Student: A phenylalanine near the target's C-terminus lies against two of the binder's helices. The target is a leucine-rich repeat-containing protein from Peptostreptococcus: MFVDFECENLKKAIIKNYKEKIDPNFDGVEVTPEMMEKFDLLDLNESDISSLKGIEYAKNLRHLYMAFNSINNIEPLKACQNLEKLDFHGNDVVDIWPLEGLRRLEFLNIANNRITDVMALNDIANIDAINIKGNTIENQLPLRHIRFVKK

The starting minibinder has 72 residues: PLTAQEQLEVFEEVVLNADDENEEEARRQGRAILAAAPPEERPKMLGIFAAVLADDDDPLDRPLLREFRERR

Structure prediction before any mutation:
Amino acid sequence: MFVDFECENLKKAIIKNYKEKIDPNFDGVEVTPEMMEKFDLLDLNESDISSLKGIEYAKNLRHLYMAFNSINNIEPLKACQNLEKLDFHGNDVVDIWPLEGLRRLEFLNIANNRITDVMALNDIANIDAINIKGNTIENQLPLRHIRFVKK
Amino acid sequence: PLTAQEQLEVFEEVVLNADDENEEEARRQGRAILAAAPPEERPKMLGIFAAVLADDDDPLDRPLLREFRERR
Repeated sequence: MFVDFECENLKKAIIKNYKEKIDPNFDGVEVTPEMMEKFDLLDLNESDISSLKGIEYAKNLRHLYMAFNSINNIEPLKACQNLEKLDFHGNDVVDIWPLEGLRRLEFLNIANNRITDVMALNDIANIDAINIKGNTIENQLPLRHIRFVKK
Repeated sequence: PLTAQEQLEVFEEVVLNADDENEEEARRQGRAILAAAPPEERPKMLGIFAAVLADDDDPLDRPLLREFRERR
């Protein structure tokens, strides 16, 4: 069974990460759920990604970097319960409700998106630092537990 | 010499006092403190630096951002 990616650029970036971090001799063109589960870190920065469909199989992912893409839907990240470092600055995200319940998040960069509501972060006690610059956050009370907030 | 805890406290004060008008100086000070950081404090200090002080376009910050992304 192969993972169905809507975005070919995501698939290409995943295969690049797989060759670089897991198996340098991999020469295939398809990605299996088993391959996705081996990632604890994905660097997807500047990869022209528009959809995260398929990333939900990366259930062991701890570090995810996807700065400077064209992402607007982060719903697949609900499956990534082990995320500790998450960076999607420079995208087109509005709704961060999918981050609710990601209790292991420690470092979060959501700068330069279209976010106005950060209530999803209210109960994520482990966040040490967050960058919210370049959004129009209407109510910052959900961030009150976070000591280092870049605005 | 400062203890590990005292180094973290000085680092945190640099970060907390950073603003748009002193941001480059705050980054310079943060890099200097990180360079001397004891191993037990460095991961936390690096994470704070990467999240709130670092500039992707600064060539002095790029190695630190790479370390942060790849670390544990």

What surrounds that ring?

Tutor: That is target F148, met by binder E12, V15 and L16 from helix 1 and I48 and V52 from helix 3. Farther along the target's strands, its Y65, K85 and F107 meet helix 4. All structures and effects here are computed, with none measured experimentally. Each variant is compared with the parent, the best design so far, and every mutation is in the binder.

Student: What does V15T/I48V do?

Tutor: It is computed to be neutral. Both binder positions still touch target F148, so this patch apparently tolerates a hydroxyl at 15 and one carbon fewer at 48. Binder R72 gains a salt bridge to target D40, without net benefit.

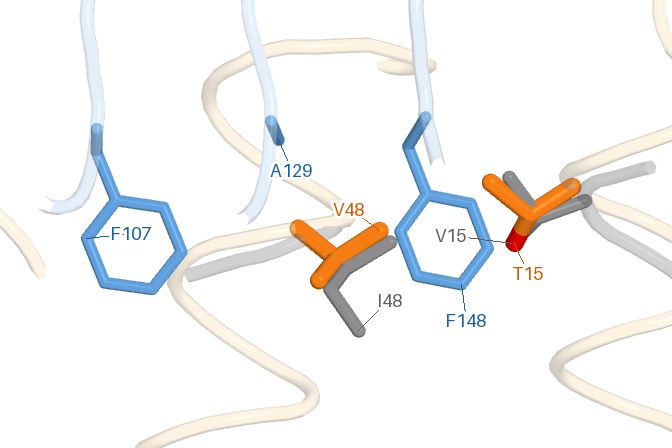
V15T/I48V is shown near target F107, A129 and F148, with old side chains gray, new ones orange and target residues blue. Only one of the repeated predictions is pictured each time, with dashes for its possible hydrogen bonds; the discussion ignores those that don't recur across predictions.

Student: And I48Y/V52Y?

Tutor: This pair is computed to be strongly unfavorable. In the parent, both residues rest on target F148, and V52 also meets target K150. The variant cannot be placed reliably. Two tyrosines may overcrowd the patch, but neither can be blamed alone.

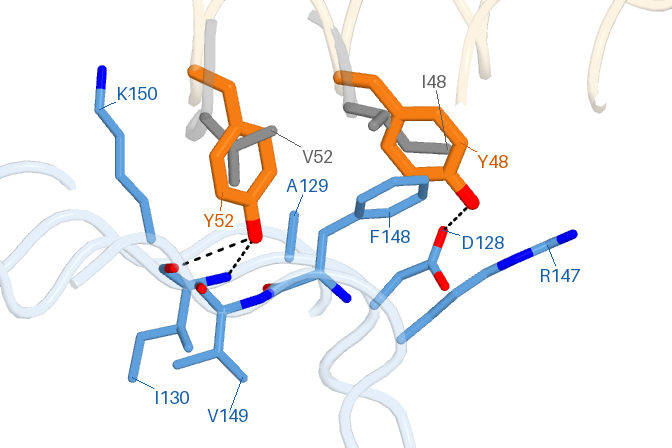
I48Y/V52Y is shown with target A129, F148 and K150.

Student: How about V52L/R69M?

Tutor: The computed effect is neutral. Leucine keeps valine's contacts, adding target A129 and a backbone hydrogen bond to target K150. In helix 4, methionine lies against target D43 and Y65 but loses arginine's backbone hydrogen bond to Y65. Gains and losses may cancel.

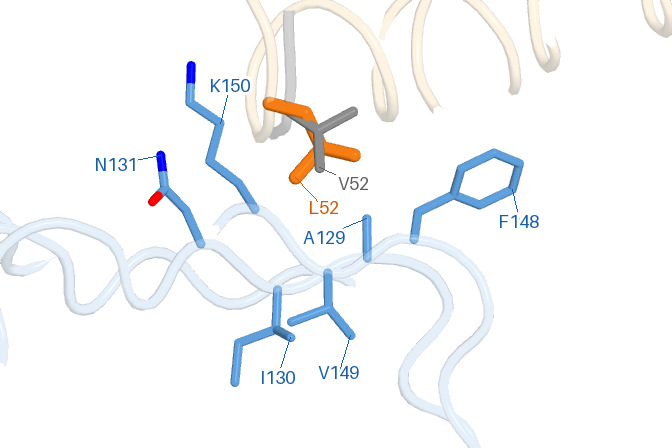
V52L appears beside target A129, F148 and K150.

Student: What happens with E23R/F68L?

Tutor: It is computed to make little difference. In helix 2, a salt bridge to target K150 becomes a meeting of positive charges, while binder residue 68 leaves target K85 and F107 for Y65. Binder I48 picks up target F107, but the contacts do not clearly explain the tolerance.

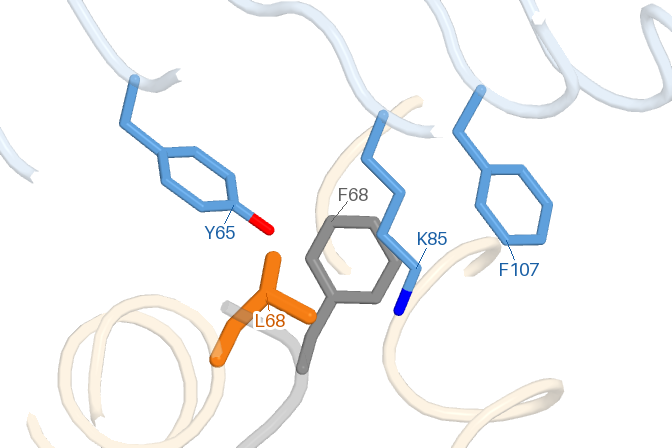
Binder F68L is drawn with target Y65, K85 and F107.

Student: What about R69N alone?

Tutor: That mutation is computed to be unfavorable. Arginine lies along target Y65 and makes a backbone hydrogen bond to it; with asparagine, the binder's placement is uncertain. A short polar side chain probably covers the ring less well.

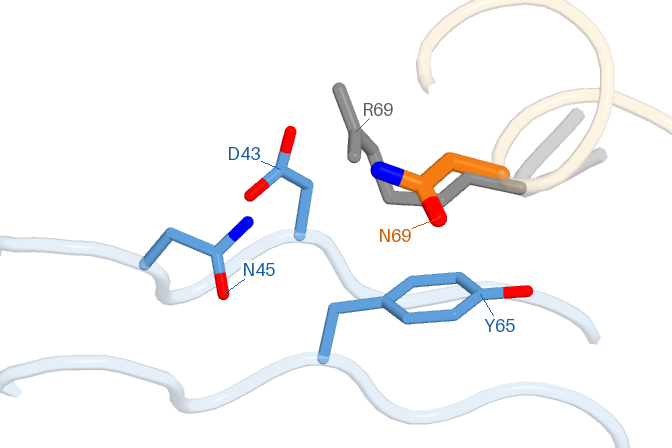
R69N is shown near target D43, N45 and Y65.

Student: How does V52M/F68V fare?

Tutor: The computed result is strongly unfavorable, with no dependable model of the complex. The mutations alter two patches at once, target F148/K150 and K85/F107. Valine may be too short at 68, or methionine may fit poorly at 52; the effects cannot be separated.

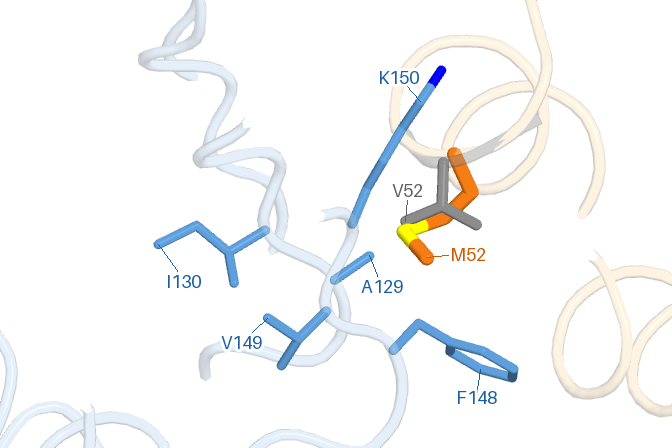
V52M appears with target A129, F148 and K150.

Student: And D20S/K44R?

Tutor: Together they are computed to be neutral. Serine removes a binder loop's salt bridge to target K133. In helix 3, lysine only grazes target F107, whereas arginine pairs with target D128. Plausibly one salt bridge pays for the other.

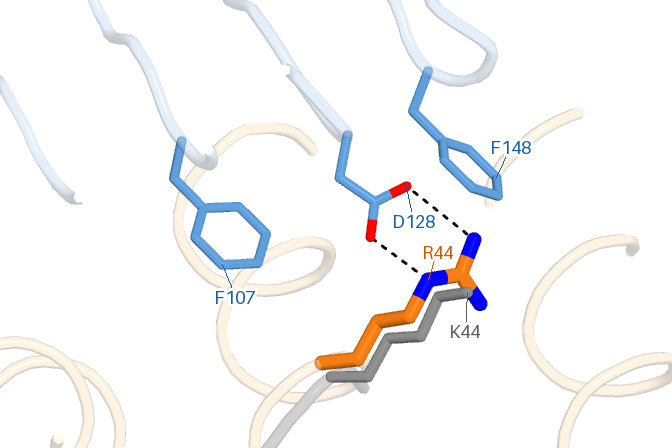
K44R is drawn beside target F107, D128 and F148.

Student: What does E23Y give?

Tutor: Its computed effect is also neutral. Tyrosine leans on target K150 in place of glutamate's salt bridge. Since the variant with arginine here is tolerated too, that charge pair seems dispensable.

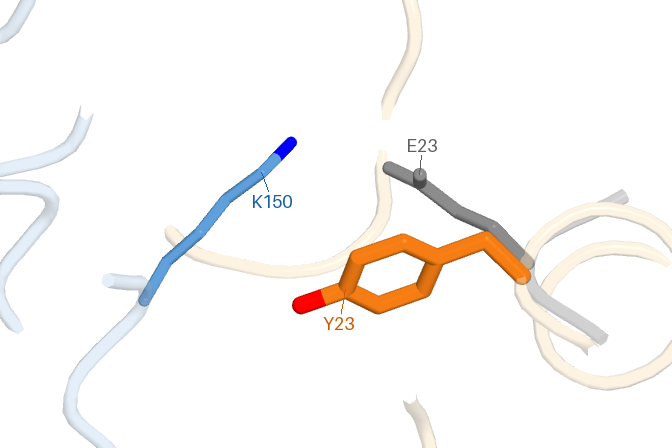
E23Y is shown with target K150.

Student: And R69Y?

Tutor: It is computed to be neutral, so the starting design remains the parent. Tyrosine stays against target Y65, although the backbone hydrogen bond disappears. Alongside methionine and asparagine, this suggests that enough side chain to cover the ring matters more than charge.

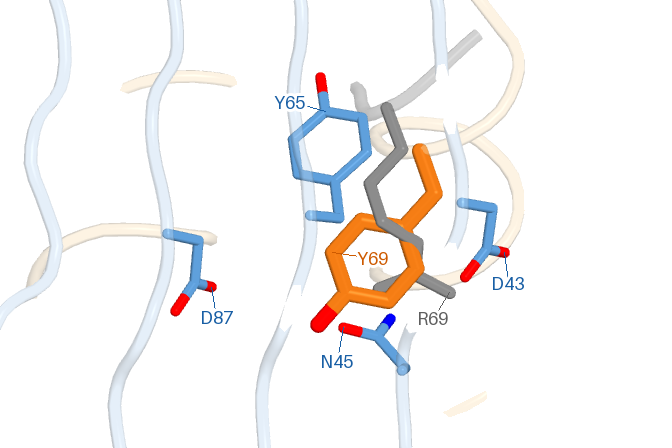
R69Y appears near target D43, Y65 and D87.

Student: What comes of G47M?

Tutor: This one is computed to be strongly favorable and becomes the parent. Glycine in helix 3 hardly reaches target F107, while methionine spreads across target E106, F107 and D128. Binder A50 and A51 also settle onto F107. A flexible hydrophobic side chain probably fills empty space beside the ring, outweighing backbone hydrogen bonds lost at binder positions 68, 69 and 71.

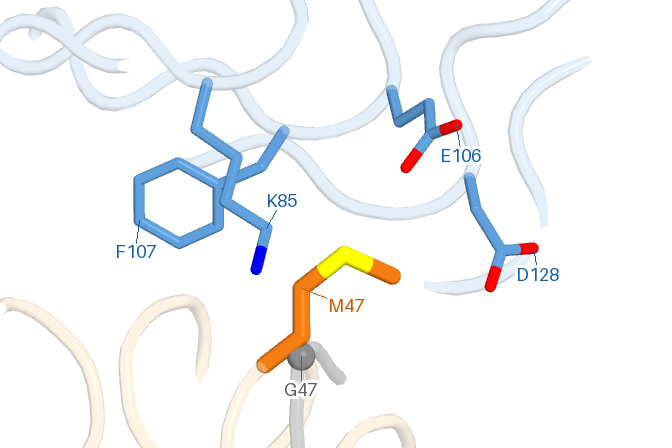
G47M is shown among target K85, E106, F107 and D128.

Student: On that parent, what does K44R/R71Q do?

Tutor: The pair is computed to be favorable, and both mutations carry forward. Lysine only brushes target D128; arginine forms a salt bridge with it, despite approaching the positive target R147. In the binder's tail, glutamine preserves the backbone hydrogen bond to target H63. The new bridge may help now that binder D20 is retained, but neither mutation is tested alone.

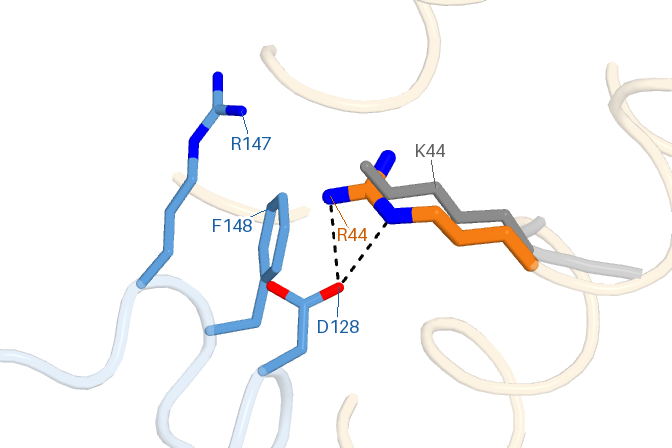
K44R is drawn with target D128, R147 and F148.

Student: How about A51T/R69L?

Tutor: It is computed to be strongly unfavorable. Threonine in helix 3 trades alanine's contact with target F107 for I130. Binder A50 also loses F107, and binder M47 loses target E106 and D128. Leucine still touches target Y65 but cannot make the salt bridge that this parent's R69 forms with target D43. Crowding at 51 and the missing charge could both contribute.

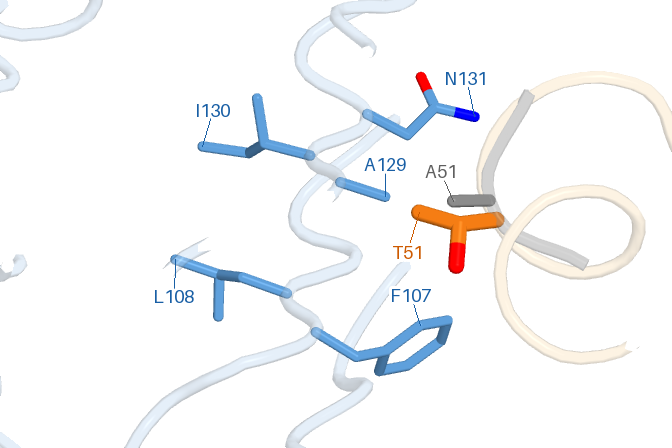
A51T appears beside target F107, A129, I130 and N131.

Student: And A51M by itself?

Tutor: That too is computed to be strongly unfavorable. Methionine keeps target F107 and reaches L108 and N109, but leaves A129. Binder M47 and A50 suffer the same losses as in the threonine variant. Alanine's small size likely lets helix 3 sit close, so a larger residue gains contacts at its neighbors' expense.

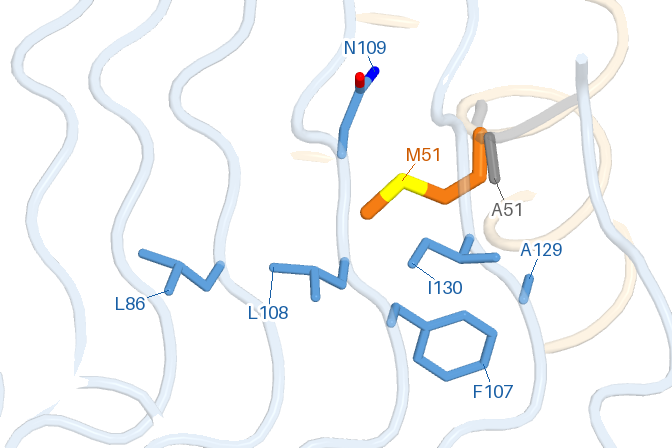
A51M is shown with target F107, L108, N109 and A129.

Student: What does V15R/D20H do?

Tutor: The computed outcome is unfavorable. Arginine gives up valine's contact with target F148 for a hydrogen bond to the backbone of target V149, and histidine loses the bridge to target K133. Binder E12 also loses its bridge to target R147, and binder L16 leaves F148. Helix 1 seems disturbed, though either mutation could contribute.

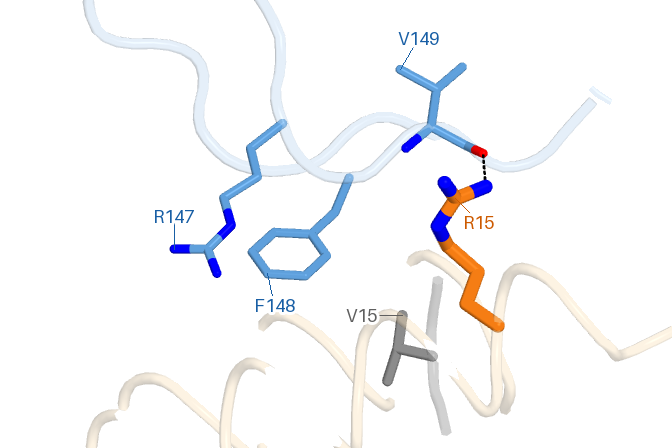
V15R is drawn near target R147, F148 and V149.

Student: And R69A/Q71T?

Tutor: This variant is computed to be unfavorable. Alanine still touches target Y65 but forfeits the bridge to target D43, while threonine retains the backbone bond to target H63. Binder M47 and R72 lose target K85 and L41, respectively. Shortening residue 69 is a plausible cause, as with asparagine, but it is not isolated here.

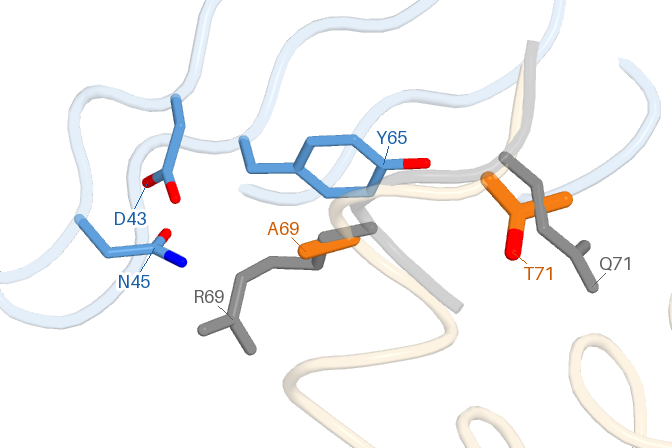
R69A/Q71T appears with target D43, N45 and Y65.

Student: What about V15A/E41V?

Tutor: It is computed to be favorable and becomes the parent. Alanine keeps valine's contact with target F148. Binder L16 gains target R147 and binder V52 gains target V149, although binder M47 loses target D128. Loop residue 41 has no lasting target contact before or after. A smaller residue 15 may let its neighbors approach, but an indirect effect of E41V is also possible.

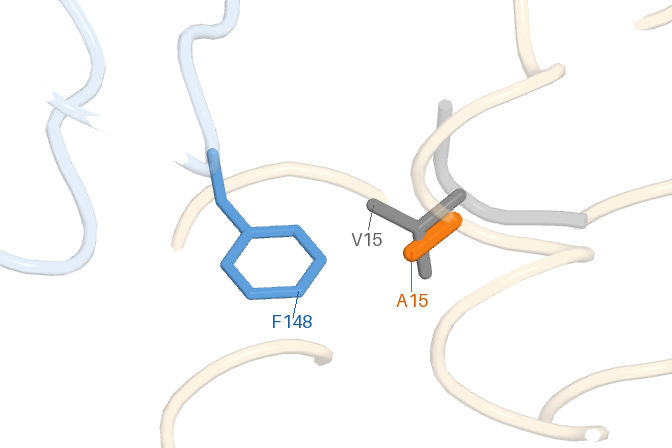
V15A is shown against target F148.

Student: Which design is best overall?

Tutor: The one carrying V15A/E41V/K44R/G47M/R71Q. The combination is computed to be strongly favorable relative to the start, with a confidently predicted interface. Its sequence is: PLTAQEQLEVFEEVALNADDENEEEARRQGRAILAAAPPEVRPRMLMIFAAVLADDDDPLDRPLLREFREQR

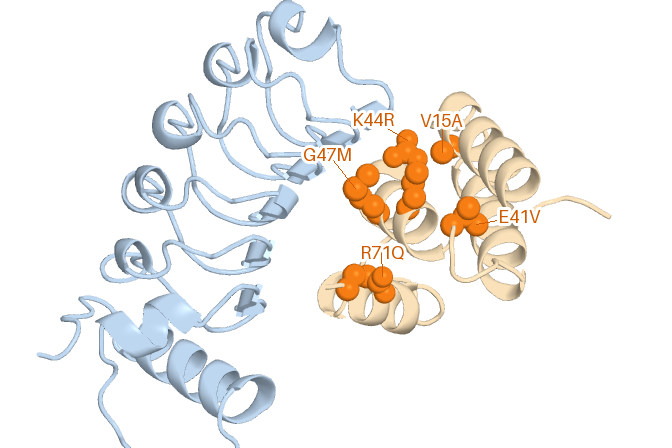
The final complex shows the target in pale blue, the binder in pale orange and side chains differing from the start as orange spheres.

Student: So what does this target want from a binder?

Tutor: The predictions favor close, nonpolar cover for two target rings. Binder A15, L16, I48 and V52 surround F148, while binder M47, A50, A51 and F68 cover F107. The clearest preferences are methionine over glycine at 47 and a small side chain at 51.

Around that core, the favored design pairs charges: binder E12 with target R147, D20 with target K133, R44 with target D128, and R72 with target D40. Binder position 69 suits a large side chain over target Y65, with arginine also reaching target D43.

The predictions argue against enlarging 51 or placing a short residue at 69. On the evidence of paired mutations, they also discourage tyrosines at 48 and 52, V52M with F68V, and V15R with D20H.